# Mutating a minibinder against cell division protein SepF

The target was cell division protein SepF.

Target sequence: MADAGHRVPEVLVIVPTSFEEIPHVVQALREYKSVVLNLAAMSPDYTQRTIDFITGGTHAMDGNCERIGEGIFLFTPNCVRVSNQNQTSSV

Starting binder sequence: SRRKFSVELEFEADPNDDVLEVRFRFADGSVVLVRVIFGGNPALAREFVRALREAAEEEDEEDEEDPITFVLRLIARALLRVFRRR

Predicted starting complex, target first:
């Protein structure tokens, strides 16, 4: 994991249309990228499944998950610090 | 107003993925890389990148704001603009 400390911070913006794109999101988190996921183009039948899948994967890697807009979610790996107006000071 | 960053736009055409890159360079030397993947929809990806550039022209970096937090604000604004029927 030494490479994570030398990398330019990266944000991946993904607007998936199918569930088969979702492993790409998990892979990005494994590479210590932050991901902004917009589910507006995905079938409603898959929206909750997608959220649950990525949220579970994110927490398994000690990352963070946050909803930042309607249908828009932010997933961050634990090595990325993000200042936002609603973050508690405990972490 | 005065800008503490610049935006560098790189296009990469991939038949399997439409991946565009946007690089934000800040006055302190920080760089944030945004990769945009709108699979199968390059027109939408270009629309998003245009909205992101417009948001970057409209928004000022706040004092002591973390570069990635600033970029995330721009991304959120651009996504709302593209996906909210204006």
């Amino acid at each position: 994991m030494a490479d994570a400390g030398h990398r330019v911070p990266e944000v991946l913006v993904i607007v998936p249309t199918s569930f088969e794109e979702i492993p790409h999101v998990v892979q990005a988190l494994r590479e210590y990228k932050s991901v902004v996921l917009n589910l507006a183009a995905m079938s409603p039948d898959y929206t909750q499944r997608t959220i649950d899948f990525i949220t579970g994967g994110t927490h398994a890697m000690d990352g963070n998950c946050e909803r930042i807009g309607e249908g828009i979610f932010l997933f961050t790996p634990n090595c990325v610090r993000v200042s936002n107006q609603n973050q508690t000071s405990s972490v | 107003s005065r800008r503490k960053f610049s935006v560098e736009l790189e296009f990469e055409a991939d038949p399997n993925d439409d991946v565009l890159e946007v690089r934000f360079r800040f006055a302190d030397g920080s760089v944030v890389l945004v990769r945009v993947i709108f699979g199968g929809n390059p027109a939408l990806a270009r629309e998003f990148v245009r909205a992101l550039r417009e948001a970057a022209e409209e928004e000022d970096e706040e004092d002591e704001e973390d570069p990635i937090t600033f970029v995330l604000r721009l991304i959120a604004r651009a996504l709302l603009r593209v996906f909210r029927r204006r």

None of these binders was made or assayed, and all structures and binding effects were computed.

## Strand 3 and the start of helix 2

Step 1 tried I68E in binder helix 2, where the isoleucine rested against target V11. The predicted verdict on I68E was essentially unchanged binding, so the starting sequence remained the working design. The glutamate still touched V11 and added a hydrogen bond to target S34, which may have offset the cost of placing a charge beside a nonpolar residue.

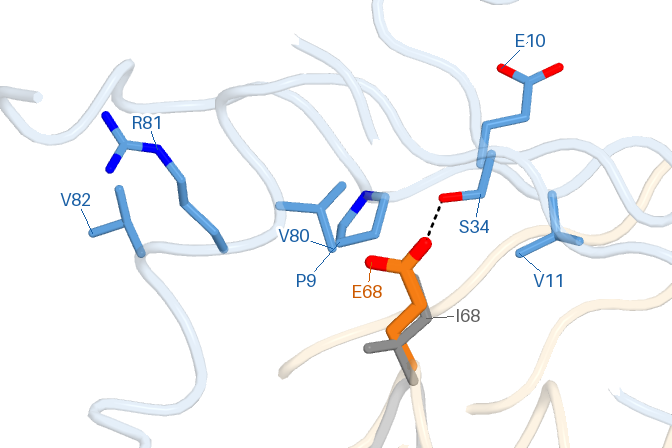
I68E near target V11, S34 and V82, with the old side chain in gray, the new one in orange and target residues in blue. The close-ups each come from a single predicted structure, whose polar contacts are dashed; some don't hold up in repeat predictions, and the text doesn't count them.

Step 2 made V32F in binder strand 3, where the valine only grazed target V8, P9 and V11. The computed effect on binding was strongly negative, and the mutation was dropped. The phenylalanine lay against target P9 and V11, but these closer contacts did not explain the loss.

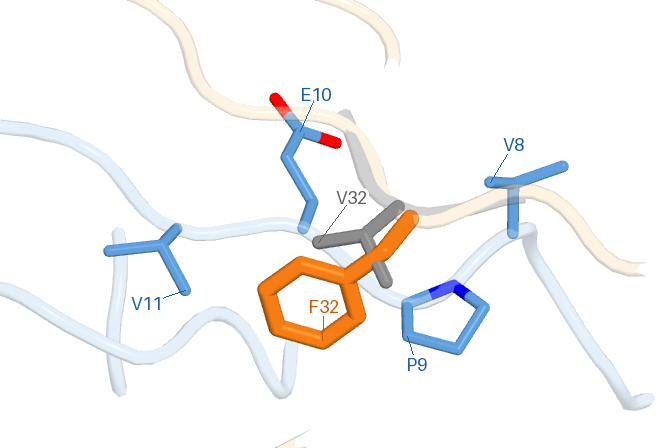
V32F beside target V8, P9, E10 and V11.

Step 3 combined L33K+R35V+I37D. The original residues formed backbone hydrogen bonds along target P9, V11, V13 and V15. Binder L33 and R35 also touched target E10, the arginine through a salt bridge, and I37 leaned on target L12. The modelled interaction kept about the strength of the working design, which was retained. The new lysine took over the salt bridge and the valine covered L12, while the aspartate lost both L12 and the bond to V15. Neighboring positions appeared able to trade roles.

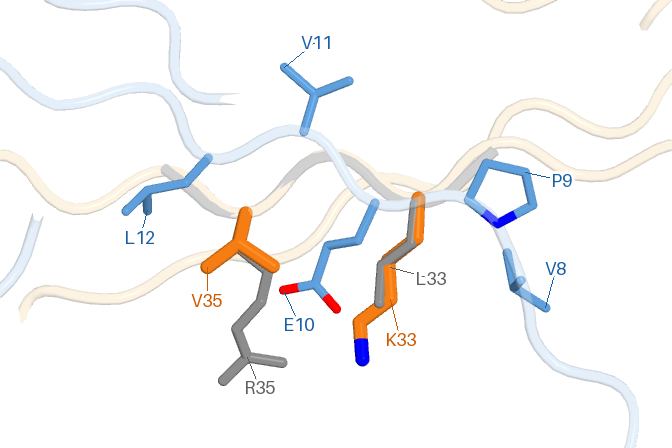
R35V and L33K along the target stretch from V8 to L12.

Step 4 introduced R2P+L33E+A51V. Of the old residues, only L33 steadily engaged the target, bonding to the backbone of P9 and V11 and touching E10. With these mutations in place, the binder was predicted to roughly match the working design, and they were not kept. The glutamate sat near the like charge of target E10, but preserved the backbone bonds and reached target V8. Strand pairing probably mattered more here than charge.

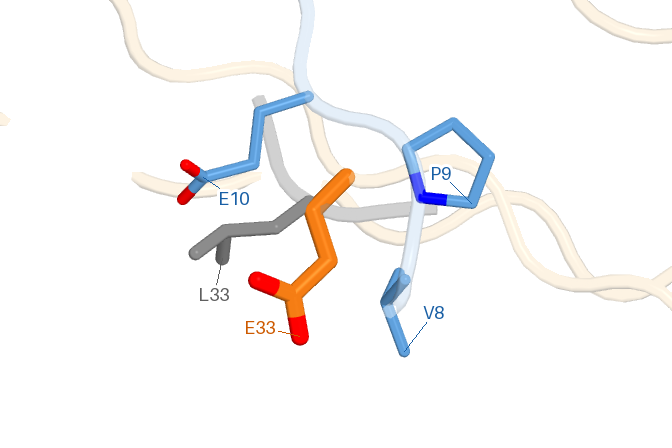
L33E next to target V8, P9 and E10.

## Helix 2 and the face of the target sheet

Step 5 tried F11V+I68H+L72F. Binder F11 had no stable target contact, I68 touched target V11, and L72 touched target V11 and L74. Adding this set was expected to make binding little different, so the working design stood. The histidine moved to target P9 and V80, and the new phenylalanine spread over target V11, S34, L74, T76 and V82. Binder D66 gained a hydrogen bond to target S83, but losses elsewhere, including the backbone bond from I37 to target V15, may have cancelled the gains.

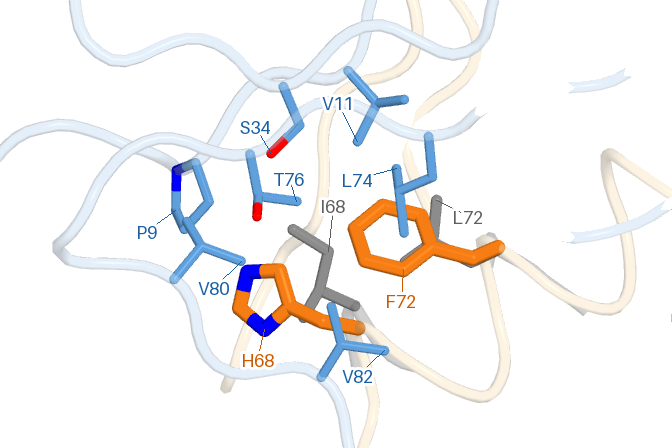
L72F and I68H among target P9, V11, S34, L74, T76, V80 and V82.

Step 6 made L72F alone, replacing the leucine that lay on target V11 and L74. Swapped into the working design, it boosted predicted binding and was carried forward. The ring kept both contacts and extended to target S34, T76 and V82, although binder I75 lost touch with V11. A broad aromatic side chain likely covered this patch more fully, and its companion mutations in step 5 had apparently masked the benefit.

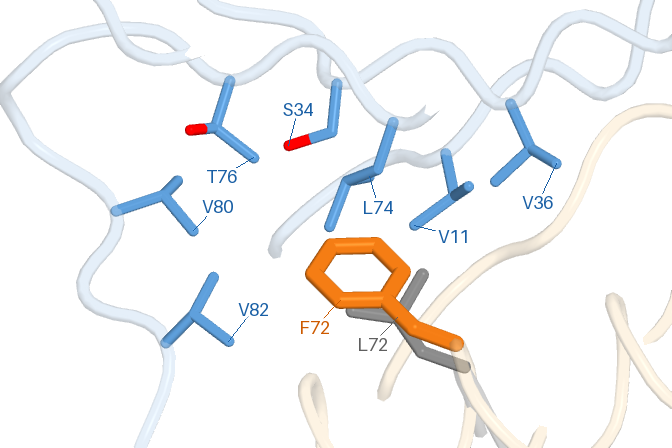
L72F with target V11, S34, L74, T76 and V82 around it.

Step 7 paired L33A+F72Q, removing that ring and the leucine that lay along target P9, E10 and V11. The computed verdict was reduced binding, and the pair was discarded. The binder adopted a different pose, in which the glutamine had no lasting contact and the alanine merely brushed target V8 and P9. Loss of hydrophobic surface was a plausible cause, though neither mutation could be blamed alone.

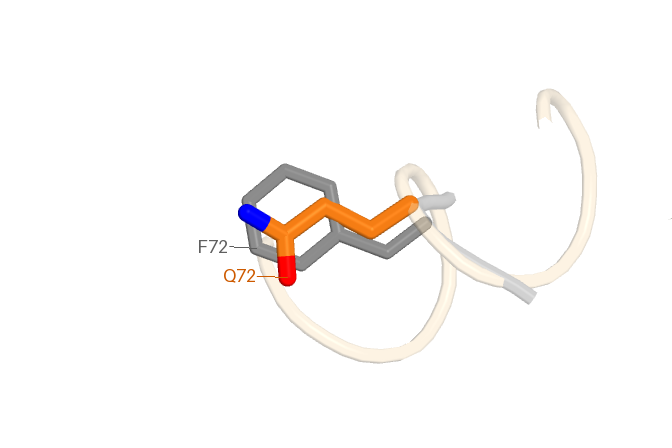
F72Q, with the old binder laid onto the new pose and no target residue near enough to draw.

## The loops, the end of strand 3 and helix 2

Step 8 placed G39R in a binder loop, where the glycine had no steady partner on the target. Its predicted effect on binding was about neutral, and the working design did not change. The arginine reached target E21, while binder T69 lost a hydrogen bond to the backbone of target S83, possibly an even exchange.

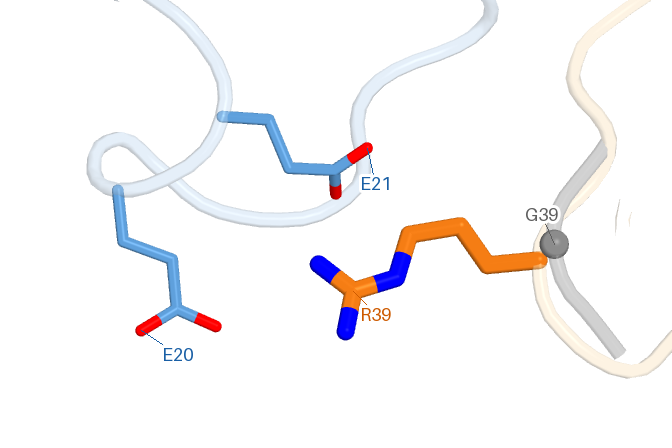
G39R near target E20 and E21.

Step 9 tried I37T, at a residue that touched target L12 and paired with the backbone of target V13. The variant's interaction was computed to be about as strong as that of the working design, and I37 stayed. Threonine gave up L12 but held the backbone bond, suggesting, as in step 3, that this side-chain contact was dispensable.

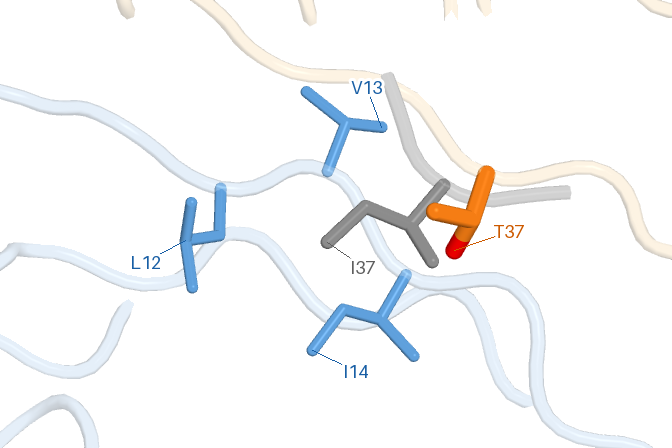
I37T opposite target L12, V13 and I14.

Step 10 made E65D at a loop residue that only skimmed target S83. With E65D in place, the binder approximately matched the working design in predicted binding, and the mutation was left out. The shorter acid made no persistent contact, but there had probably been little to lose.

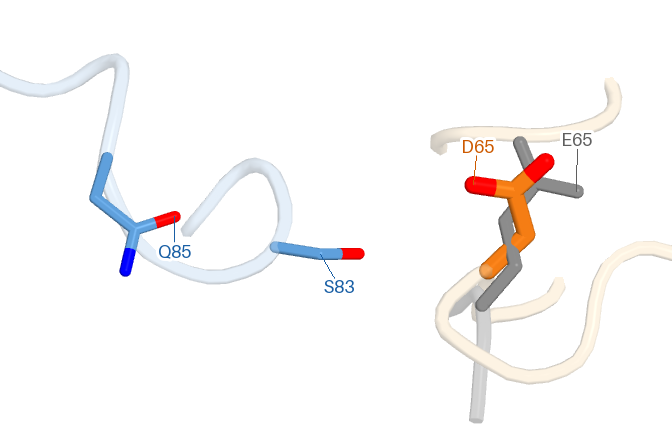
E65D near target S83 and Q85.

Step 11 combined L33F+V36I+I75R. Binder L33 ran along target P9, E10 and V11, V36 grazed target V13, and I75 sat on target V13 and V36. Adding these mutations was expected to make binding far weaker, and they were rejected. The variant could not be placed reliably on the target, so its contacts were unknown. An arginine facing nonpolar valines was a likely problem, but its effect was not isolated.

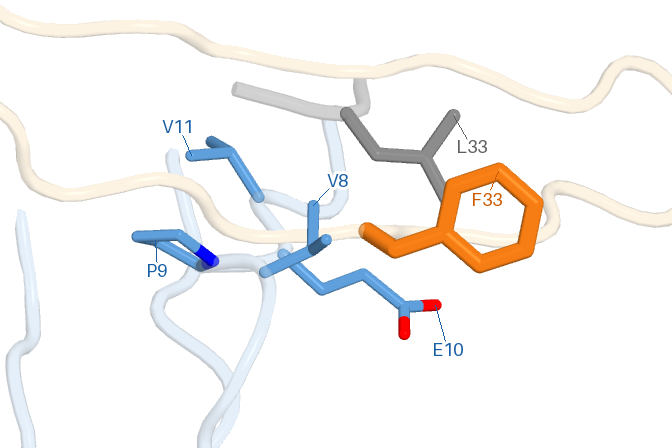
L33F beside target V8 to V11, with the variant laid onto the earlier design's pose.

Step 12 introduced G39R+T69E+A76L. Binder G39 lacked a stable contact, T69 hydrogen-bonded to target S83, including its backbone, and A76 touched target I68. The set boosted modelled binding and became part of the working design. The glutamate kept the S83 bonds and added target V82, the leucine spanned target I68 and I72, and the arginine found no steady partner. Binder F38 and I75 picked up target V13 and V11, respectively, while L80 lost target I72. Since G39R alone had been neutral, fuller packing by helix 2 seemed the likelier cause, though the credit could not be divided.

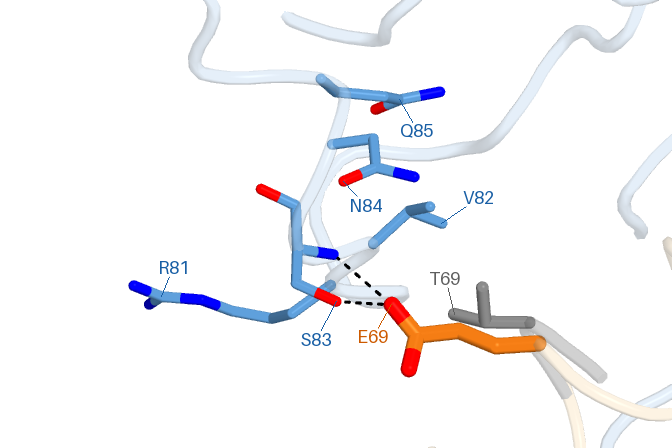
T69E alongside target R81 to Q85, including V82 and S83.

Step 13 tried D17G at a loop position with no regular target contact. The predicted verdict was practically unchanged binding, and D17 was retained. Glycine did not engage the target either, which presumably explained the indifference.

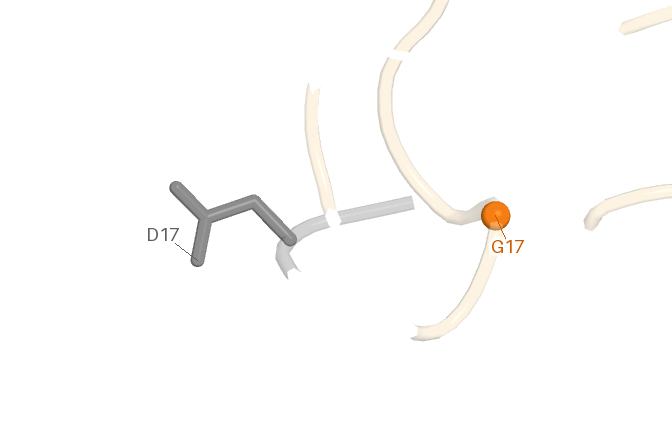
D17G, with the old binder superimposed on the new pose and no target residue within drawing range.

Step 14 paired F38I+I75D. Binder F38 covered target V13 and V15, and I75 covered target V11, V13 and V36. The computed effect on binding was strongly negative, and neither was kept. The new isoleucine touched only V13, the aspartate had no steady contact, and the pose shifted, breaking backbone bonds from binder L33 and R35. Together with step 11, this suggested that the valine patch tolerated neither charge at position 75, although both variants carried other mutations.

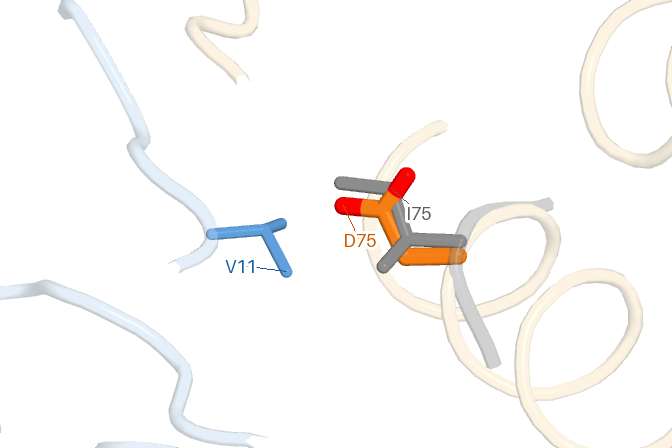
I75D near target V11, with the old binder laid onto the new pose.

Step 15 made E69N+F83Y. Binder E69 touched target V82 and hydrogen-bonded to S83, while binder F83 rested on target V15. The predicted interaction kept roughly the strength of the working design, which stayed as it was. The asparagine bonded to the backbone of target R81 and S83 and still touched V82, and the tyrosine moved to target A40. Both seemed to exchange contacts for comparable ones.

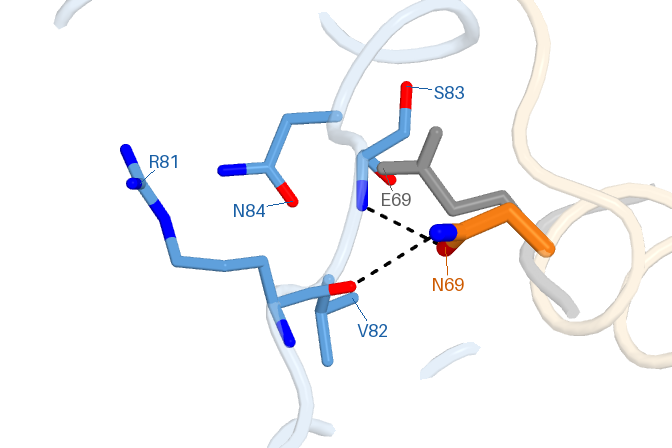
E69N beside target R81, V82, S83 and N84.

## Strand 3 along the target's first strand

Step 16 combined V31Y+L33F+R35M. Binder V31 touched target V8, L33 paired with target P9 and V11, and R35 paired with target V11 and V13 while forming a salt bridge to E10. With this set in place, the binder underperformed the working design in predicted binding and was set aside. The strand slid by two residues, so that M35 paired with P9 and V11, F33 touched only V8, and Y31 had no stable contact. Losing the salt bridge and some packing by binder F38, F48 and I68 may have outweighed new contacts from L76 and L79.

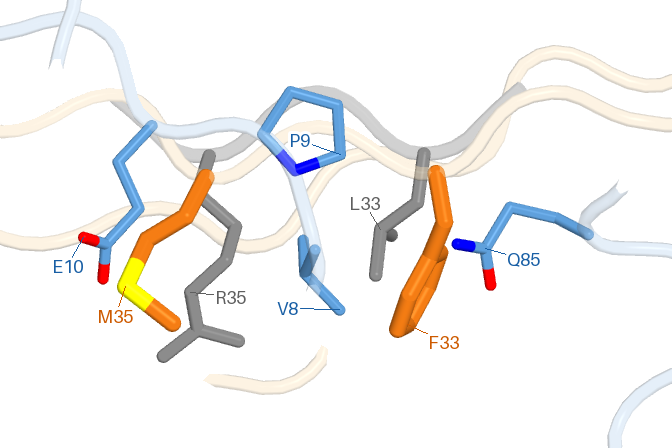
R35M and L33F near target V8, P9, E10 and Q85, with the old binder laid onto the new pose.

Step 17 tried R2P+V34F. Binder R2 had no steady target contact, and V34 lightly brushed target V11 and V13. Adding the pair was expected to make binding tighter, and it was adopted. The phenylalanine settled on target P9 and V11, while the proline remained out of contact. The strand slid here too, with R35 replacing L33 as the backbone partner of P9, but the salt bridge to target E10 survived. The ring was the more plausible contributor, although V34F was never tried alone.

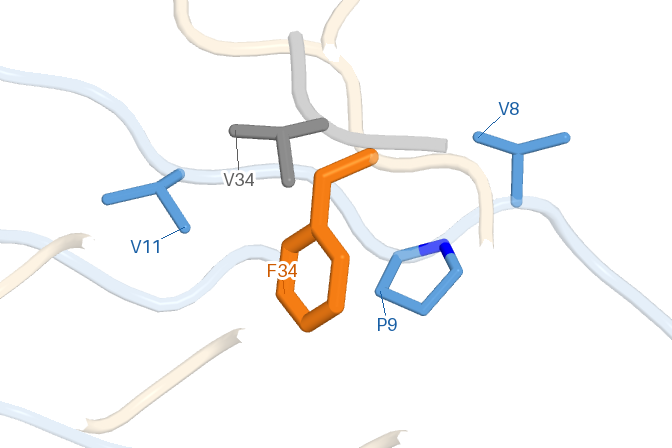
V34F beside target V8, P9 and V11, with the old binder laid onto the new pose.

## The whole interface

The best design came from step 17 and carried R2P+V34F+G39R+T69E+L72F+A76L. Its predicted binding was far better than that of the start, and its interface was modelled with confidence.

Final binder sequence: SPRKFSVELEFEADPNDDVLEVRFRFADGSVVLFRVIFRGNPALAREFVRALREAAEEEDEEDEEDPIEFVFRLILRALLRVFRRR

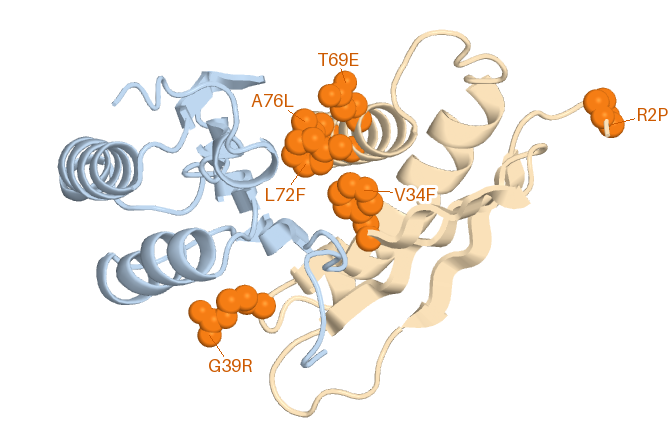
The final complex, with the target in pale blue, the binder in pale orange and side chains that differ from the start as orange spheres.

The predictions favored a binder strand paired with the backbone of target P9, V11 and V13, finally through R35 and I37. A positive side chain near target E10 suited this arrangement, although the side chains at binder positions 33, 35 and 37 could vary while the pairing held.

They also favored large hydrophobic residues over the target sheet: aromatic F34 and F72 around target V11, F38 and L79 on target V13, L76 on target L74, L80 on target I68 and I72, and F83 near target V15. Polar residues were tolerated at binder positions 68 and 69, and loop mutations alone offered little. The predictions argued against phenylalanine at position 32 and, on the evidence of combined mutations only, against a charge at 75, a polar residue at 72 or phenylalanine at 33.